Q: The target is a bacterial protein-N(pi)-phosphohistidine--D-fructose phosphotransferase: MNILAITACPTGIAHTYMAAEQLERTGKQLGHTIKVETQGAMGLENRLTEEDIAHADALILAADIAVEGRDRFAALTRVVEVPVQAAIRNPAEIFARLEA

The starting binder is a nanobody, numbered sequentially along its chain: QVQLVESGGGMVQPGGSLRLSCAASGFTSGNYLMAWVRRAPGKGPEWVSTIGGITSTRYYADSVKGRFTISRDNAKNTLYLQMNSLKPEDTALYYCARLDFYIDDDGVTEIIYWGQGTQVTVSS

In silico complex, binder last:
């Protein structure tokens, strides 16, 4: 699947980037195409473009705060929302939920 | 034993450049999230840049975007920060860090390994 993700954490500066790393790694290991936008202490990075969204099959929101620009994903129906720690702790379970 | 040793700091005029190095030992730096963090006098830590381990994705604070470049040389097990167009507000003690985590029944605990820091001073 073509999967998009956003990671965002207001308190754990490193948690945002750890979650992004785990999602990218695990998504690729499971045979998915994945792109992760981070909304963390260093600002918004790897912005999901209109083209990315148009080709996406699914979205993972791994966020402890309201994500910036959530309206961009209104047409996507396959969405999983989890706390940022879940993406660090057990990323494979998140991908399994997308396939259910 | 994890060790991080920063070098390359010094005094430079505004507009100048410096390249910081972080020699890593006790682990393979290419397998871990690595970061540069700075602490200016009288201020708390500011996360400047991060590079992903396996992904090699690079992240920058808005204050340094376009001026600083993070990189890694796996053959030398060394992390770099190329700092261009330096400003007086970049004056700080710059730390290299390895970002890791520990998982238990209650959640995810951050583990951050720090170097001793290298001083960067930008003044006329």
């Amino acid at each position: 699947m073509n999967i998009l993700a956003i990671t965002a954490c207001p308190t754990g500066i490193a948690h945002t980037y750890m979650a992004a790393e785990q999602l990218e790694r695990t998504g690729k290991q499971l045979g998915h195409t994945i792109k992760v936008e981070t909304q963390g202490a260093m600002g918004l990075e790897n912005r999901l473009t209109e083209e990315d969204i148009a080709h996406a099959d699914a979205l993972i929101l791994a966020a402890d705060i309201a994500v910036e620009g959530r309206d961009r994903f209104a047409a996507l129906t396959r969405v999983v929302e989890v706390p940022v720690q879940a993406a660090i702790r057990n990323p494979a379970e998140i991908f399994a939920r997308l396939e259910a | 034993q994890v060790q991080l040793v920063e070098s390359g700091g010094g005094m430079v005029q505004p507009g100048g450049s410096l390249r910081l190095s972080c020699a890593a030992s006790g682990f393979t730096s290419g397998n871990y999230l690595m970061a540069w963090v700075r602490r200016a006098p009288g201020k708390g830590p500011e996360w400047v840049s991060t590079i992903g381990g396996i992904t090699s994705t690079r992240y920058y604070a808005d204050s340094v975007k376009g001026r600083f470049t993070i990189s890694r040389d796996n053959a030398k097990n060394t992390l770099y920060l190329q700092m261009n167009s330096l400003k007086p507000e970049d004056t700080a003690l710059y730390y290299c860090a390895r970002l890791d985590f520990y998982i238990d029944d209650d959640g995810v605990t951050e583990i951050i390994y720090w170097g001793q820091g290298t001083q960067v001073t930008v003044s006329s």

A: All structures and outcomes here are computed predictions, with no binding measurements behind them.

Q: What does the binder mutant Thr55→Arg/Arg58→Lys/Gly107→Asp do to the interaction?

A: It is predicted to loosen it. Thr55, in CDR2, hydrogen-bonds to target Glu21 and rests against Glu24, while the other two positions only graze the target. The mutant cannot be placed reliably, so its contacts are unknown. The starting design remains the incumbent.

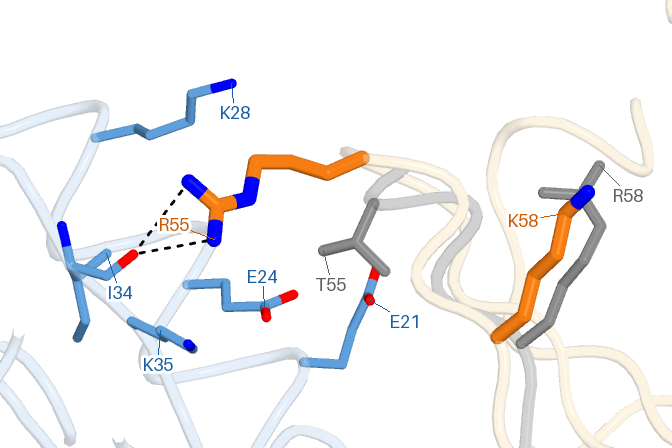
Thr55→Arg/Arg58→Lys near target Glu21, Glu24 and Lys28, with old side chains gray, new ones orange and target residues blue. These views use one predicted model apiece and draw its polar contacts as dashes; the description keeps to bonds found in a majority of the models.

Q: Is Gly52→Arg/Phe101→Leu/Ile103→Pro likely to hurt?

A: Yes, it likely hurts, and no dependable complex emerges. In CDR3, Phe101 covers target Met18, Gln22 and Ile88, and Ile103 meets target Arg89. Leucine offers less surface, proline may distort the loop, and arginine may not fit where glycine does.

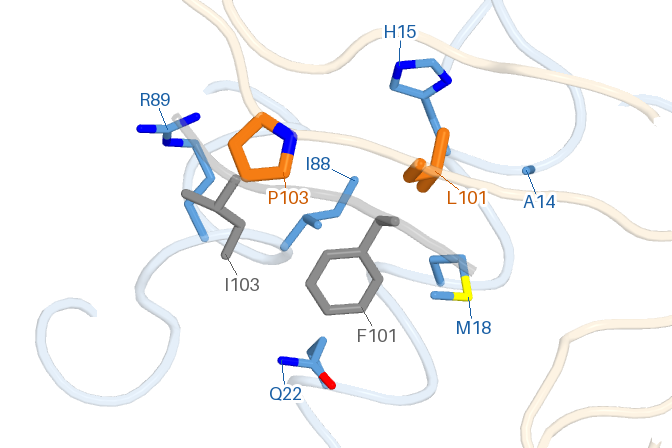
Phe101→Leu/Ile103→Pro with target Met18, Gln22, Ile88 and Arg89.

Q: Is Leu33→Phe/Asp100→Tyr/Asp105→Asn deleterious to binding?

A: Yes, it is predicted to be deleterious, with no clear binding mode. Leu33, in CDR1, lies against target Met18 and Glu21, while both aspartates are peripheral. The new rings might crowd that methionine.

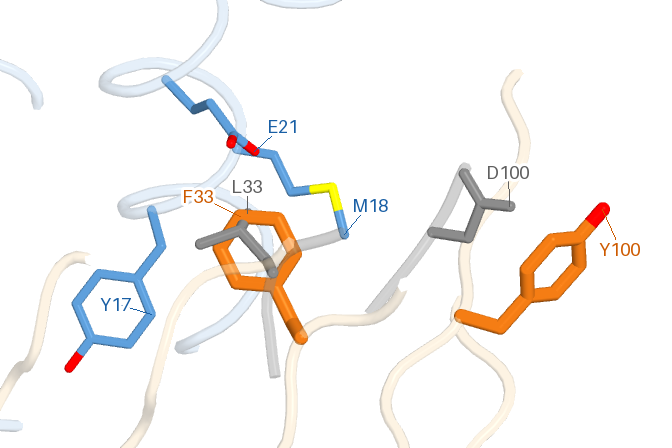
Leu33→Phe/Asp100→Tyr with target Tyr17, Met18 and Glu21.

Q: What does Leu33→Met/Leu99→Trp/Asp105→Tyr do?

A: It loosens the modelled interaction and leaves the binder's placement uncertain. Leu99 sits against target Ala14, where tryptophan may be too large, though the other edits could contribute.

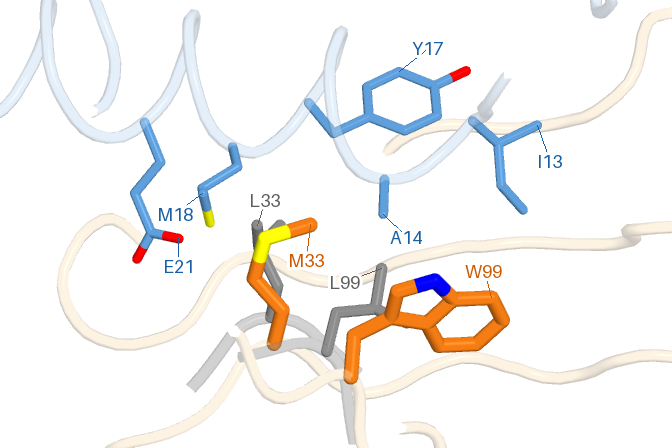
Leu33→Met/Leu99→Trp with target Ala14, Tyr17 and Met18.

Q: Would Leu33→Val/Thr55→Arg/Glu110→Asp hurt the interaction?

A: Yes, it likely would, and the new contacts are unresolved. Binder Glu110 hydrogen-bonds to the backbone of target Ala14 and His15. Aspartate keeps the charge but may fall short, and the contacts of Leu33 and Thr55 are also at risk.

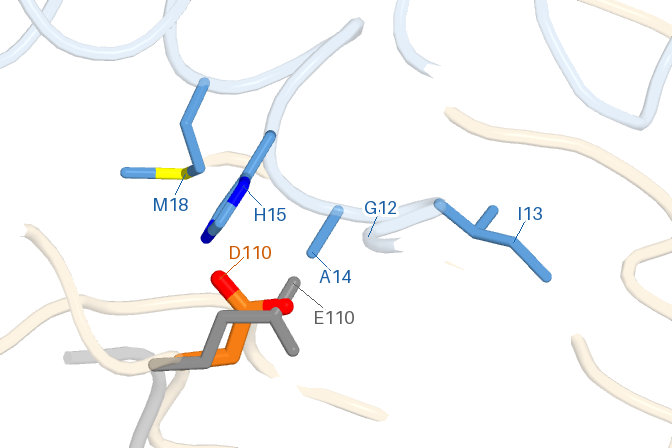
Glu110→Asp with target Gly12, Ile13, Ala14 and His15.

Q: Is Gly53→Arg/Thr55→Lys/Tyr59→Leu deleterious?

A: Yes, according to the prediction, which finds no convincing arrangement. Gly53 and Thr55 hydrogen-bond to target Glu21, and Tyr59 spans target Tyr17, Thr38, Met42 and Glu45. Positive charge looks suited to these glutamates, but may not make up for a disturbed fit.

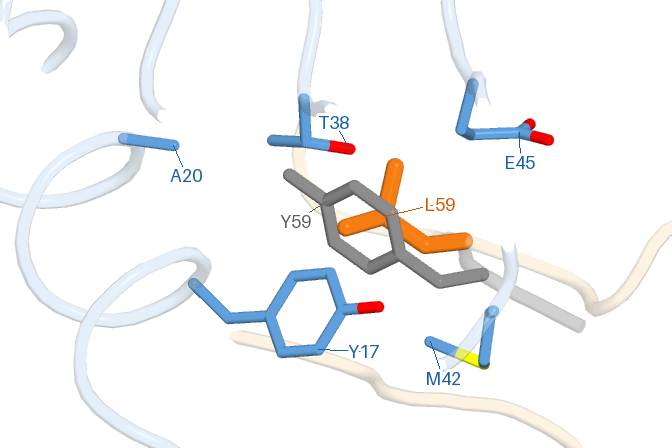
Tyr59→Leu with target Tyr17, Thr38, Met42 and Glu45.

Q: How does Ile54→Glu/Phe101→Tyr/Asp106→Gln affect the interaction?

A: It is predicted to tighten it, and this mutant becomes the incumbent. Glu54 keeps the backbone hydrogen bond to target Glu21 and adds a salt bridge to target Arg25, a plausible source of the gain. Tyr101 retains target Met18 and Ile88 but leaves Gln22, and Gln106 stays marginal. Binder Val108 also gains a backbone hydrogen bond to target His15.

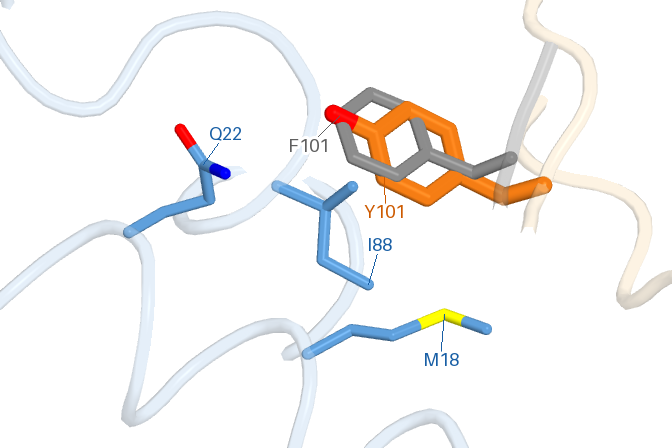
Phe101→Tyr with target Met18, Gln22 and Ile88.

Q: Is Glu54→Lys/Thr57→Ser/Leu99→Ile likely to hurt this incumbent?

A: Yes, it likely hurts badly, leaving no trustworthy complex. Lysine puts a positive charge where Glu54 pairs with target Arg25, suggesting repulsion. The other edits could disturb Thr57's hydrogen bond to target Glu24 and Leu99's contact with target Ala14.

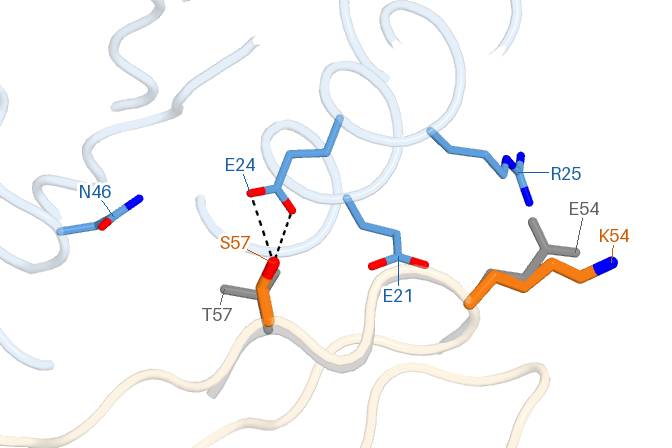
Glu54→Lys/Thr57→Ser with target Glu21, Glu24 and Arg25.

Q: Is Glu54→Ser/Leu99→Ile/Ile103→Val deleterious?

A: Yes, strongly so in the prediction. Ser54 hydrogen-bonds to target Glu21, but the bridge to Arg25 is gone. Ile99 touches target Ala14 and now Met18, and Val103 keeps target Arg89, while binder Leu33 and Trp47 lose some packing. The missing bridge is a suspect, but so is Leu99→Ile, which the previous mutant shares.

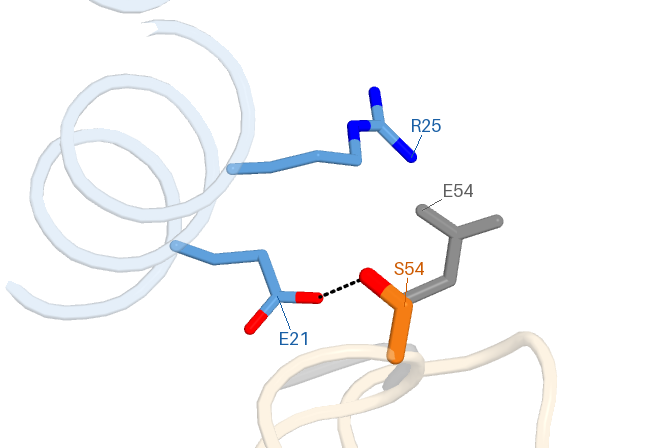
Glu54→Ser with target Glu21 and Arg25.

Q: What does Thr50→Met/Asp104→Tyr/Val108→His do?

A: Nothing notable; the predicted interaction holds, and the incumbent stays. Met50 settles against target Tyr17 and Met42, a patch threonine hardly reaches. Tyr104 loses a backbone hydrogen bond to target Arg89, and His108 engages target His15 while giving up Gln85, Ile88 and Arg89. Gains and losses may cancel.

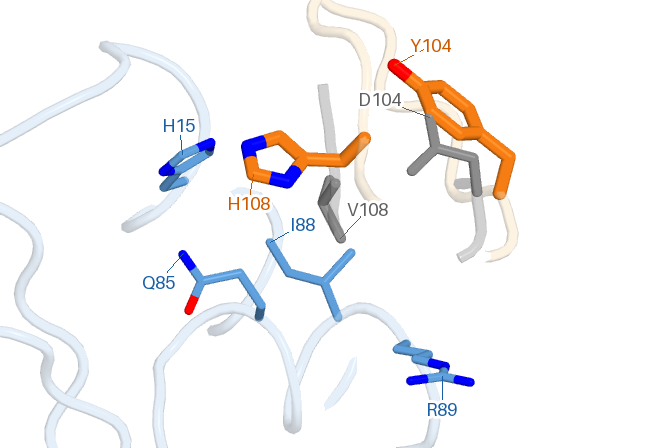
Asp104→Tyr/Val108→His with target His15, Gln85, Ile88 and Arg89.

Q: Would Thr50→Ile/Thr55→Met/Gly107→His hurt?

A: No, it is expected to help, and it becomes the incumbent. Ile50 adds hydrophobic contact with target Tyr17 and Met42. Met55 gives up threonine's side-chain hydrogen bond to target Glu21 but extends along the helix to Arg25 and Lys28. His107 gains a hydrogen bond to target Gln85, and Gln106 a backbone one to target Arg89. No edit can be credited alone.

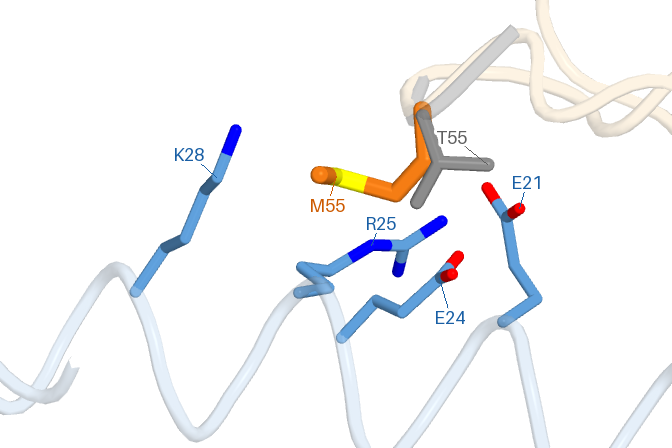
Thr55→Met with target Glu21, Glu24, Arg25 and Lys28.

Q: Is Leu33→Trp/Thr57→Met/Tyr59→Lys deleterious?

A: Yes, it is computed to be severely deleterious, with no settled placement. Tryptophan may overfill Leu33's site on target Tyr17 and Met18. Methionine lacks the hydroxyl Thr57 offers target Glu24, and lysine lacks Tyr59's broad ring.

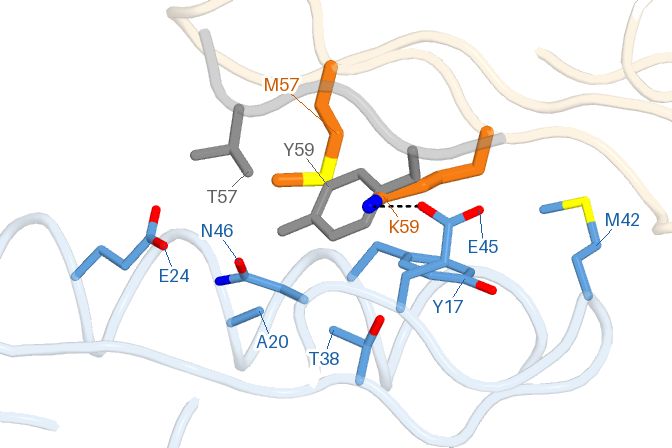
Thr57→Met/Tyr59→Lys with target Tyr17, Glu24, Met42 and Glu45.

Q: What does Asp100→Ile/Gln106→Asn/Val108→Arg do?

A: It greatly loosens the predicted interaction. Val108 nestles against target Gln85, Ile88 and Arg89, whereas Arg108 touches only target His15, perhaps being too long and too positive for that site. Asn106 loses the backbone bond to target Arg89, His107 loses its bond to target Gln85, and Ile100 makes no lasting contact.

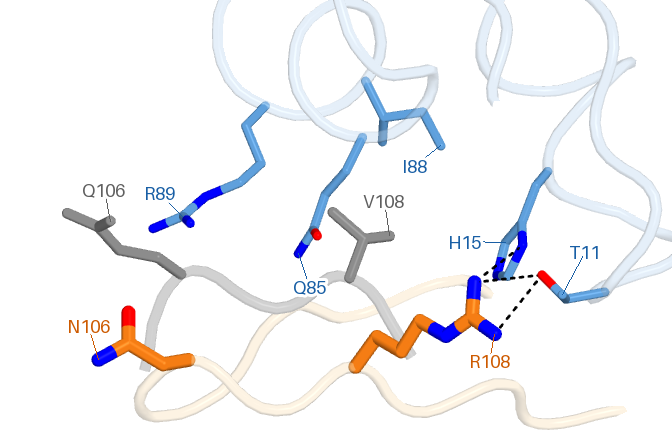
Gln106→Asn/Val108→Arg with target His15, Gln85, Ile88 and Arg89.

Q: Is Met55→Asn/Thr57→Arg/Tyr59→Val likely to hurt?

A: Yes, it likely hurts. Arg57 turns a hydrogen bond with target Glu24 into a salt bridge, but Asn55 disengages, Val59 misses target Thr38, and Glu54 loses its links to target Glu21 and Arg25. The new charge pair apparently cannot repay those losses.

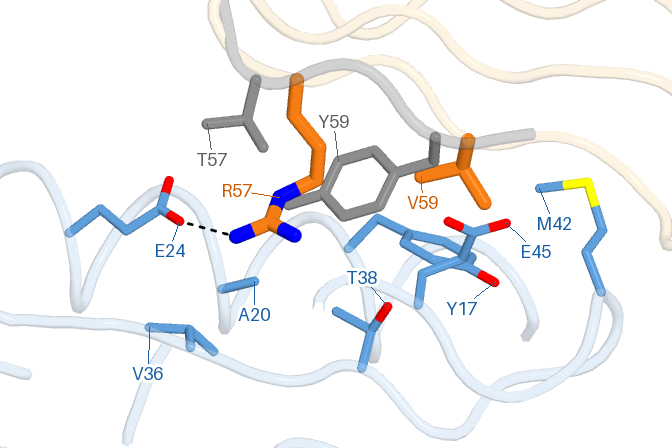
Thr57→Arg/Tyr59→Val with target Tyr17, Glu24, Thr38 and Met42.

Q: Is Ile50→Thr/Gln106→Asp/His107→Gly deleterious?

A: Yes, predicted binding is much weaker. Restoring these starting residues removes Ile50's packing against target Tyr17 and Met42, along with the bonds from Gln106 to target Arg89 and His107 to target Gln85. Binder Asp104 regains its backbone bond to that arginine, which seems insufficient.

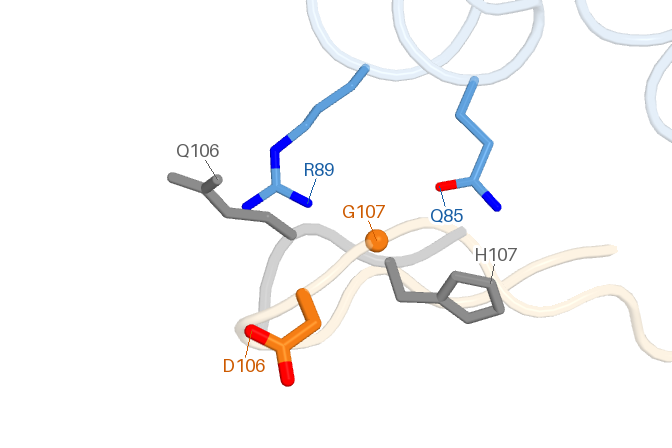
Gln106→Asp/His107→Gly with target Gln85 and Arg89.

Q: How does Ile50→Thr/Glu54→Ile/His107→Thr affect the interaction?

A: It loosens it sharply in the model. Thr50 only brushes target Tyr17 and Met42, and Thr107 loses the bond to target Gln85. Ile54 keeps the backbone bond to target Glu21 but cannot form a salt bridge with Arg25. Together, these contacts appear to matter a great deal.

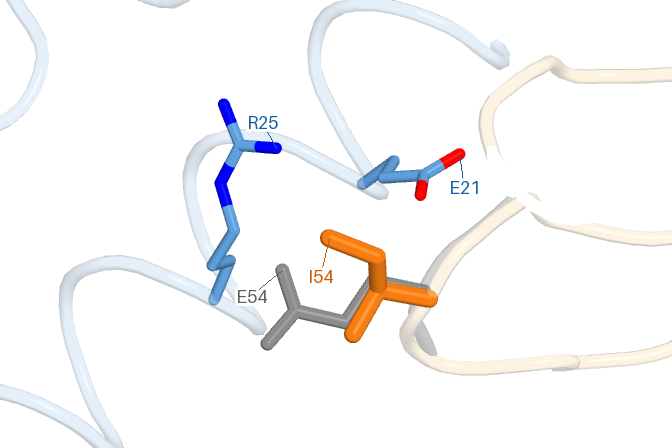
Glu54→Ile with target Glu21 and Arg25.

Q: Would Ser29→Phe/Ser56→Leu/Arg58→Leu hurt?

A: No, it is predicted to help, making it the incumbent. Phe29, like the serine, has no stable target contact. Leu56 just reaches target Glu21, and Leu58 skims target Glu45 as arginine does. Elsewhere, Glu54 and Glu110 gain packing against target Arg25 and Ala14 respectively, but the edited residues' own contacts do not explain the improvement.

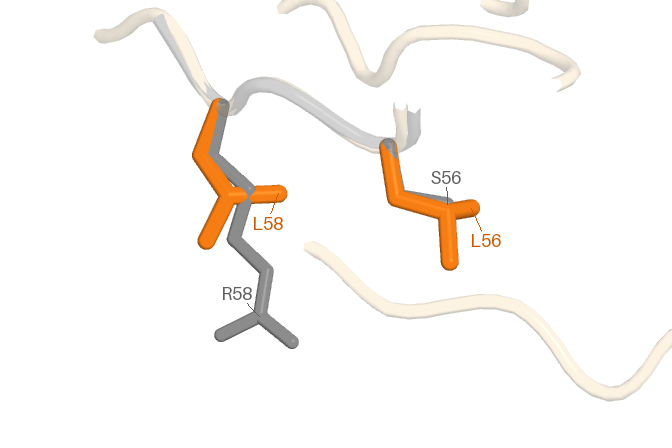
Ser56→Leu/Arg58→Leu, with no target residue near enough to draw.

Q: Which design is best overall?

A: This incumbent, predicted to bind far better than the start. It carries Ile54→Glu/Phe101→Tyr/Asp106→Gln, Thr50→Ile/Thr55→Met/Gly107→His and Ser29→Phe/Ser56→Leu/Arg58→Leu.

Its sequence is: QVQLVESGGGMVQPGGSLRLSCAASGFTFGNYLMAWVRRAPGKGPEWVSIIGGEMLTLYYADSVKGRFTISRDNAKNTLYLQMNSLKPEDTALYYCARLDYYIDDQHVTEIIYWGQGTQVTVSS

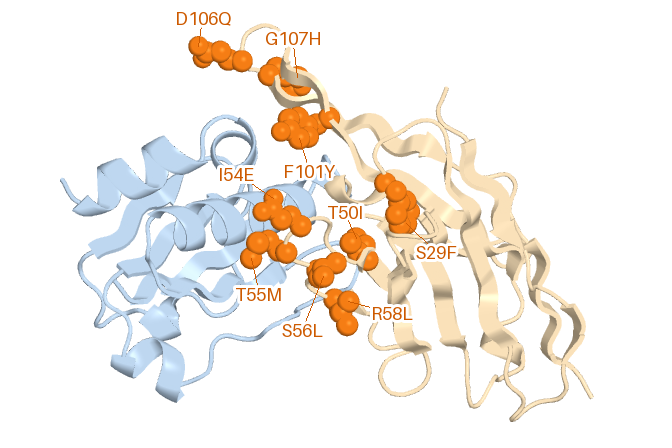
The final complex, with the target pale blue, the binder pale orange and side chains that differ from the start as orange spheres.

Q: What does this target want from a binder?

A: In CDR2, the predictions favor a hydrophobic residue at 50 and tyrosine at 59 against target Tyr17 and Met42. Along the helix bearing target Glu21, Glu24 and Arg25, they favor backbone hydrogen bonds from binder positions 53 to 55, glutamate at 54 to pair with the arginine, methionine at 55 for packing and threonine at 57 for its hydroxyl.

In CDR3, they favor leucine at 99 on target Ala14, an aromatic at 101 over target Met18 and Ile88, and Gln106 and His107 bonding to target Arg89 and Gln85. Compact Val108 fits beside target Ile88, and Glu110 reaches the backbone of target Ile13 to His15.

They disfavor large rings at binder positions 33 and 99, positive charge at 53 to 55 or 108, losing the ring at 59 and shortening Glu110. Since every mutant combines edits, each of these preferences is an inference.